Client: The target is a DUF3237 domain-containing protein from Oscillospiraceae: MTELIVTINVTTYDAYMFDSENSRVVMIPFSGVAEGNYFAGKTIADGIDTQITAGGSFTLSARYMLEGTDRSGEKCRLFIENNGTSLDNCVPKIYTDSKELAFLESARLTADVECVANGVVVRIYMHS

The starting nanobody is: QVQLVESGGGLVQAGGSLRLSCAASGFTISTYYAWWYRQAPGKEREWVAAISRSGGRTWYADSVKGRFTISRDNAKNTVYLQMNSLKPEDTAVYYCNVKLYPINDDRYSYWGQGTQVTVSA

Co-folded model of the target and the binder:
């Protein structure tokens, strides 16, 4: 059983980066607006997607905090960390102060990340 | 047709200047990050310069800092590389690359065919 938890419309801003003999590091600031039946809200500060190419490997890690409302209408925050080795191979983790959404902290989650003009669309699914 | 085409290469004496152009057709370049790369014969391709979507941030390899300037004109759907104080070591085929998101994933990017730059002593 696969269930969509949240869709996050991400706007990315100009990146920070360096390139050296040993590594490339890219940091991409972004903001996001989350929509869905479980949670709706927006980022409370810019998130950062950090991408590192080193030693023949590539990783990405996006960390961000959103504030909004859970299904009961209560104000809450989500912290999301999405880690991957490509846009097709990402595993998100969710932490929250919502009692209603606390089950997400131990849930088996995947993320679908679609590139669009000026950002990405992130869809987080729960598998049961 | 979606195309990304470099032009402006050629033969120039050391100390001279060239301006490369990278023109997009069939898509809008303003939503893309852009890079210039170069590849000399028998060597691996190397990064030269990068520019953000708006043009507000630019990045350069150490070997070209202070001599090369990347820029863009989104109204003309074009990215540029101004190359000054050219050296024989700058001889290479120069490639333009644009990406929607700055990741190592070709599904969201376009490459041009390359333009030859030759710097004589």
């Amino acid at each position: 059983m696969t269930e969509l938890i949240v869709t996050i419309n991400v706007t990315t801003y100009d990146a920070y980066m360096f390139d050296s003999e040993n590594s490339r590091v890219v940091m991409i600031p972004f903001s996001g607006v989350a929509e869905g039946n479980y949670f709706a809200g927006k980022t409370i500060a810019d998130g950062i997607d950090t991408q590192i190419t080193a030693g023949g490997s590539f990783t990405l890690s996006a960390r961000y905090m959103l504030e909004g409302t859970d299904r009961s209408g209560e104000k809450c925050r989500l912290f999301i960390e999405n880690n991957g080795t490509s846009l097709d191979n990402c595993v998100p983790k969710i932490y929250t102060d919502s009692k209603e959404l606390a089950f997400l902290e131990s849930a088996r989650l995947t993320a679908d990340v679609e590139c669009v003009a000026n950002g990405v669309v992130v869809r987080i699914y729960m598998h049961s | 047709q979606v195309q990304l085409v470099e032009s402006g290469g050629g033969l120039v004496q050391a100390g001279g200047s060239l301006r490369l152009s990278c023109a997009a057709s069939g898509f809008t370049i303003s939503t893309y990050y852009a890079w210039w790369y170069r590849q000399a014969p028998g060597k691996e391709r190397e990064w030269v310069a990068a520019i953000s979507r708006s043009g507000g941030r630019t990045w350069y390899a150490d070997s070209v800092k202070g001599r090369f300037t990347i820029s863009r004109d989104n109204a003309k759907n074009t990215v540029y590389l101004q190359m000054n104080s050219l050296k024989p070591e700058d001889t290479a085929v120069y490639y333009c690359n644009v990406k929607l998101y700055p990741i190592n994933d070709d599904r969201y990017s376009y490459w041009g065919q390359g333009t030859q730059v030759t710097v004589s002593a």

Consultant: All the structures and binding outcomes here are computer predictions, not measurements.

Client: Numbering the nanobody sequentially, can you tell me whether Y33M, I103H and Y108W together improve or worsen binding?

Consultant: They worsen it, the model predicts. Neither the start nor this CDR1 and CDR3 variant docks convincingly, so contacts offer no explanation. The start remains the reference, our best design so far.

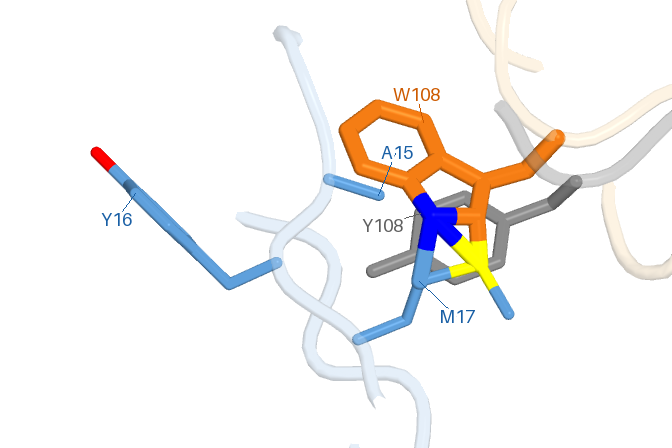
Y108W near target Ala15, Tyr16 and Met17, with the old side chain gray, the new orange and target residues blue. Each close-up shows one of several predicted models, with close polar atoms joined by dashes; some don't hold up in repeat predictions, and the text doesn't count them.

Client: Could you tell me how binding shifts, if at all, with Y108V alone?

Consultant: The prediction shifts upward. A credible pose emerges, with the small, hydrophobic Val108 against Cys115 on a target strand. This becomes the reference.

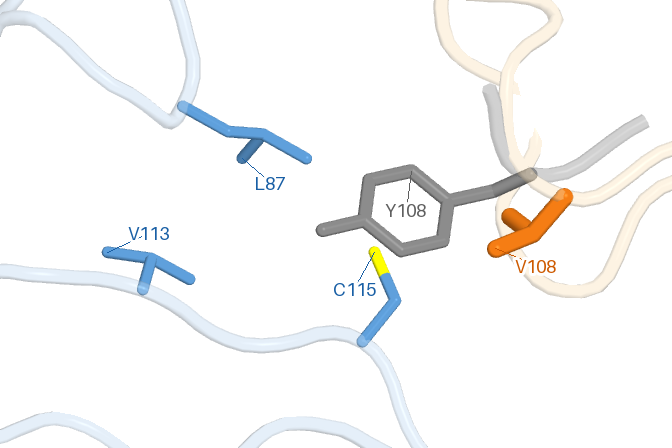
Y108V with target Leu87, Val113 and Cys115.

Client: What happens when the binder carries Y33H and S54F?

Consultant: Binding probably deteriorates sharply, and no reliable pose remains. In the reference, Tyr33 hydrogen-bonds to the backbone of target Tyr13 and Ala15, and CDR2's Ser54 to target Asp14. Histidine is shorter than tyrosine and phenylalanine lacks a hydroxyl, so either might loosen the hold on that loop.

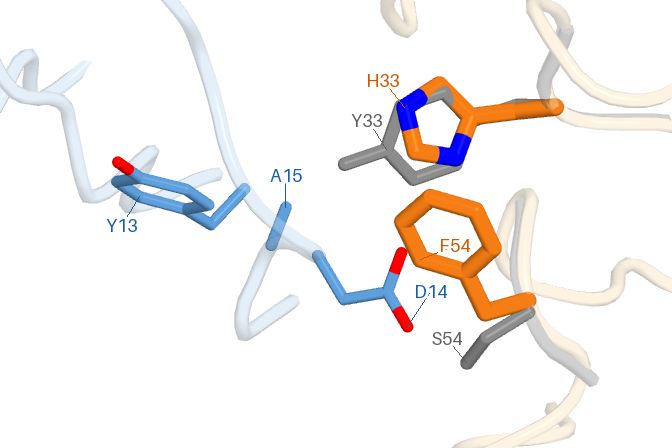
Y33H and S54F with target Tyr13, Asp14 and Ala15.

Client: What are G56R and P102M likely to do?

Consultant: Likely diminish binding greatly. The binder's Gly56 only grazes target Asp14, while its Pro102 rests on target Val26 and Ile28. The variant has no dependable pose, and this step cannot separate the two replacements.

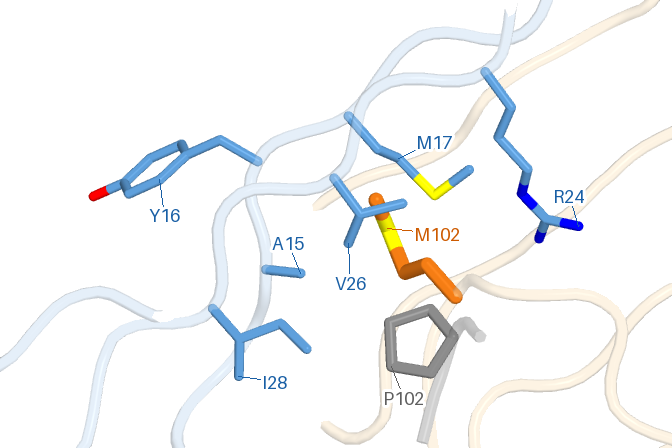
P102M with target Ala15, Val26 and Ile28.

Client: Do L100I and P102L improve or worsen binding?

Consultant: They worsen predicted binding, and the docking becomes uncertain. In the reference, CDR3's Leu100 lies along target Cys115, Val116 and Ala117. Both replacements are hydrophobic, so side-chain shape or the loss of proline's stiffness may matter.

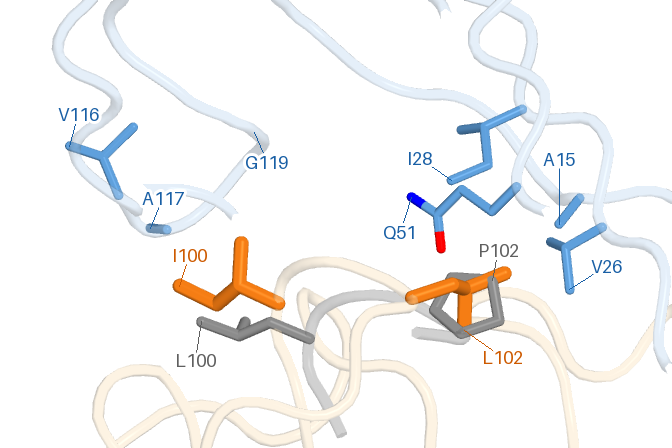
L100I and P102L with target Val26, Ile28, Val116 and Ala117.

Client: How does binding shift with L100R and D105N?

Consultant: Far downward in the model, with no settled pose. Arginine brings a charge where the binder's Leu100 meets a largely nonpolar patch. That seems a likelier cause than changing its Asp105, which only brushes target Leu87, but neither is isolated.

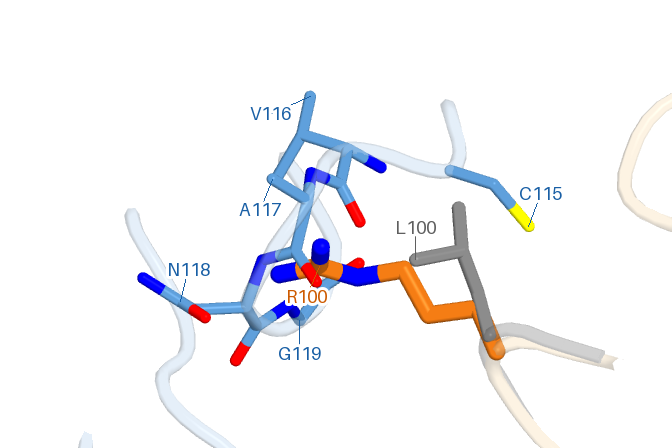
L100R with target Cys115, Val116 and Ala117.

Client: What happens with Y33F and L100F?

Consultant: Binding probably deteriorates badly, again without a trustworthy pose. The binder's Phe33 lacks the hydroxyl for hydrogen bonding to the target backbone, and a ring at 100 may fit poorly beside target Val116. Either could be responsible.

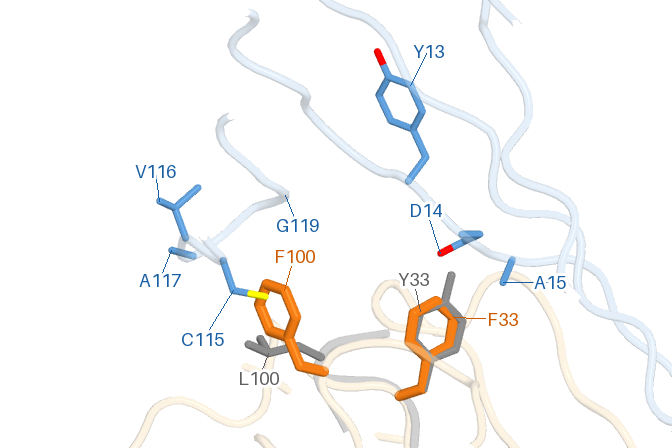
Y33F and L100F with target Tyr13, Ala15, Cys115 and Val116.

Client: What are N104E and V108Y likely to do?

Consultant: Likely enhance binding. The restored Tyr108 reaches target Leu87 as well as Cys115. Binder residue 104 leaves target Phe58 and, as glutamate, just skims the oppositely charged Arg24. Elsewhere, the binder's Trp59 gains target Tyr16, while its Leu100 and Ile103 lose target Ala117 and Gln51 respectively.

This new reference differs from the start only by N104E, so that replacement is valuable alongside Tyr108, though its faint contact hardly explains why.

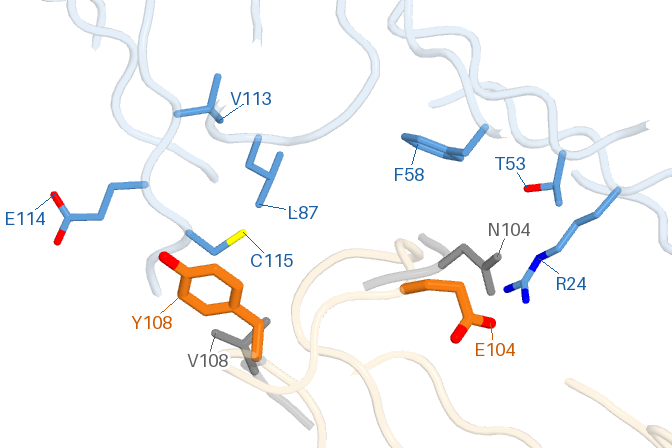
N104E and V108Y with target Arg24, Phe58, Leu87 and Cys115.

Client: Can you tell me whether I103G and E104P help or hurt?

Consultant: They are predicted to hurt. The binder adopts a different pose, with both new residues only glancing off target Thr12 and Asn118. Glycine gives up Ile103's hydrophobic contact with target Phe58 and Leu87, and proline may reshape CDR3.

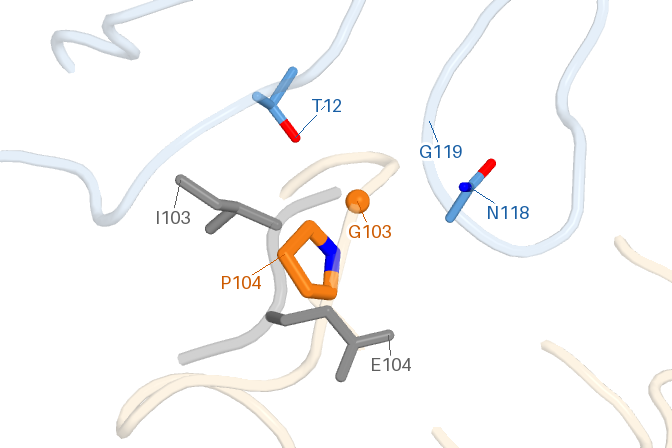
I103G and E104P with target Thr12, Asn118 and Gly119.

Client: How does binding shift with R57Y and D105V?

Consultant: Steeply downward, by prediction, leaving no clear pose. In the reference, CDR2's Arg57 leans on target Tyr16, and CDR3's Asp105 sits near the similarly negative target Asp88. Any relief from removing that repulsion appears to be outweighed.

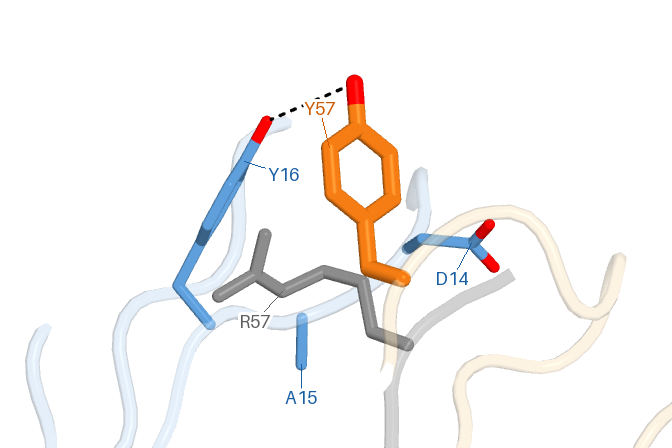
R57Y with target Asp14, Ala15 and Tyr16.

Client: What happens when the binder carries Y108G?

Consultant: Binding probably deteriorates severely, and the model cannot place the binder reliably. Glycine leaves nothing to cover target Leu87 and Cys115, and adds flexibility. As a lone replacement, it suggests this position needs a hydrophobic side chain.

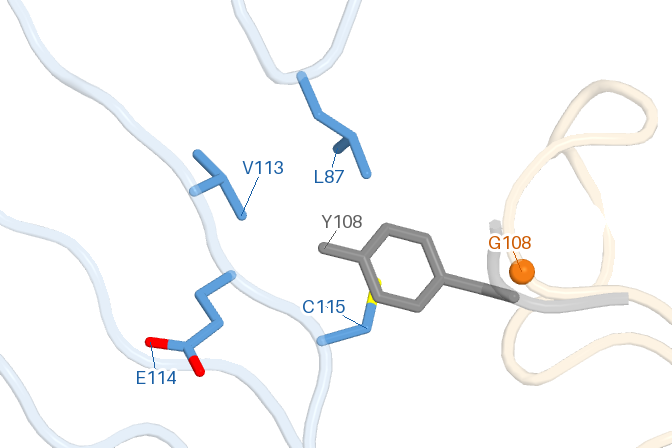
Y108G with target Leu87, Val113, Glu114 and Cys115.

Client: What are T31W and Y108V likely to do?

Consultant: Likely diminish binding greatly, with no convincing pose. CDR1's Thr31 sits against target Ala117, where tryptophan may be too bulky. Valine at binder position 108 may forfeit target Leu87, but it helped earlier, so its share is unclear.

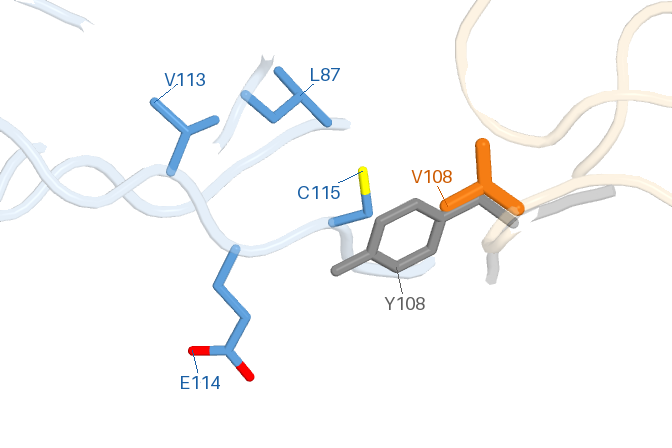
Y108V with target Leu87, Val113 and Cys115.

Client: Do R57Q and L100P improve or worsen binding?

Consultant: They worsen it greatly in the prediction. The binder's Gln57 still meets target Tyr16, but without arginine's charge, and its Pro100 hardly reaches Cys115 and Val116, which leucine covers. New hydrogen bonds from binder Tyr33 and Arg53 to the target backbone apparently fail to compensate.

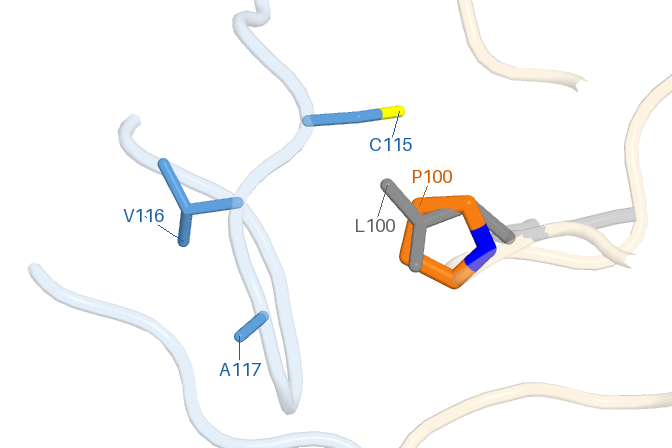
L100P with target Cys115, Val116 and Ala117.

Client: How does binding shift with S52T and G56R?

Consultant: Upward, the model says, making this the reference. In CDR2, Thr52 keeps serine's hydrogen bond and packing with target Asp14, and Arg56 grazes that residue as glycine does. Extra positive charge near the aspartate might help, but the unchanged contacts don't explain the gain.

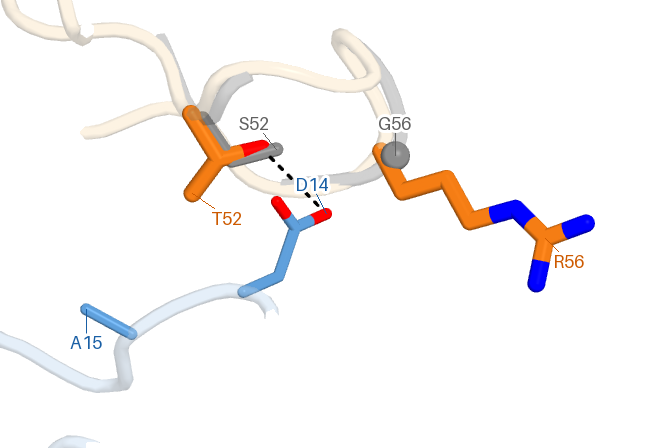
S52T and G56R with target Asp14 and Ala15.

Client: What happens with S54M, K99Q and P102M?

Consultant: Binding probably improves, so all three enter the reference. The binder's Gln99 removes a positive charge near target Arg24, plausibly easing repulsion. Its Met102 keeps target Val26, trades Ile28 for Ala15, and forms a backbone hydrogen bond to Gln51. Its Met54 gives up serine's bond to target Asp14, which seems dispensable here.

No single replacement can take the credit. G56R and P102M fared badly together earlier and now coexist, so their surroundings appear to matter.

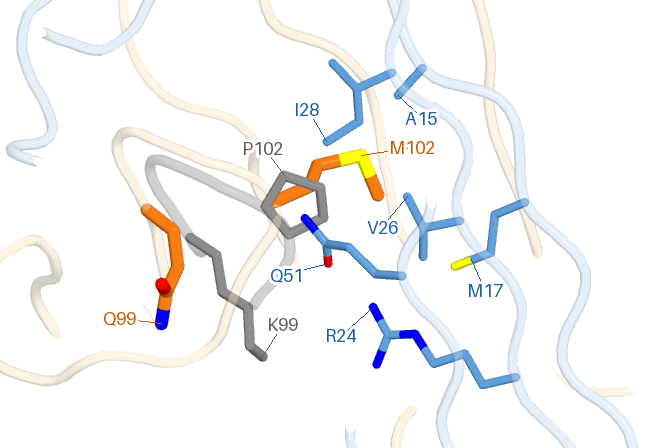
K99Q and P102M with target Ala15, Arg24, Val26 and Gln51.

Client: What's Y33R likely to do?

Consultant: Likely diminish binding greatly. Both side chains only brush the target around Thr12, Ala15 and Ile28, but other contacts change. Binder Arg57 loses its salt bridge to target Asp14, Met102 its bond to Gln51, and Asp105 its contact with Leu87, although binder Tyr37 and Glu104 gain target Arg24. Tyr33 may help hold the neighboring loops in place.

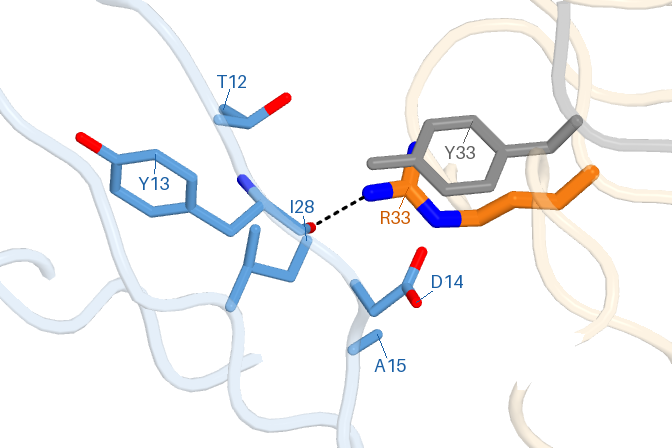
Y33R with target Thr12, Ala15 and Ile28.

Client: Do R57K, L100R and Y101W improve or worsen binding?

Consultant: They worsen predicted binding sharply, and no firm pose survives. The reference's Arg57 pairs with target Asp14 and hydrogen-bonds to Tyr16, a combination lysine may not manage. Its Tyr101 nestles among target Ile28, Cys115 and Val120 and hydrogen-bonds to Asp49, where tryptophan may not fit. Binder position 100 again receives a charge. Any of the three could contribute.

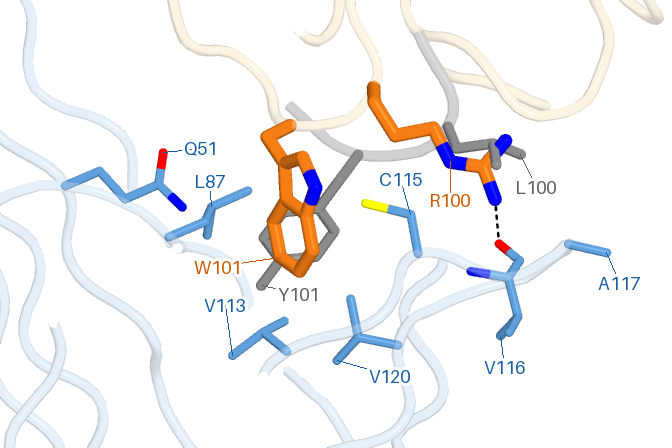
L100R and Y101W with target Cys115, Val116 and Val120.

Client: Which design comes out best?

Consultant: The one carrying S52T, S54M, G56R, K99Q, P102M and N104E. It is predicted to bind far better than the start, with moderate confidence in the interface: QVQLVESGGGLVQAGGSLRLSCAASGFTISTYYAWWYRQAPGKEREWVAAITRMGRRTWYADSVKGRFTISRDNAKNTVYLQMNSLKPEDTAVYYCNVQLYMIEDDRYSYWGQGTQVTVSA

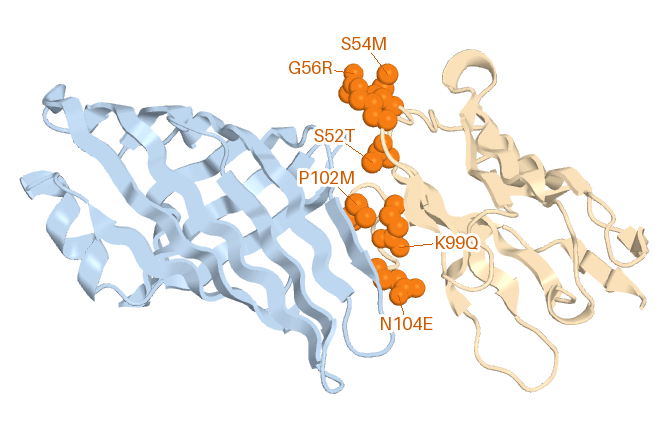
The final complex, with the target pale blue, the binder pale orange and side chains that differ from the start as orange spheres.

Client: What does this target want from a binder?

Consultant: The predictions favor a hydrophobic CDR3 core. On the binder, that means Leu100 against target Cys115 and Val116, Tyr101 on Ile28 and Val120 with a bond to Asp49, Met102 on Ala15 and Val26, Ile103 on Phe58 and Leu87, and Tyr108 spanning Leu87 and Cys115.

Around it, they favor polar and aromatic partners: binder Arg53 at target Thr12, Arg57 at Asp14 and Tyr16, Arg107 at Asp88, and Trp59 and framework Trp47 at Met17. Near target Arg24, they lean toward a neutral binder residue 99 and an acidic 104.

They argue against glycine at binder position 108 and arginine at 33. Every variant replacing the binder's Tyr33, Arg57 or Leu100 also fares worse, though mostly alongside other replacements, so keeping those three is the more cautious choice.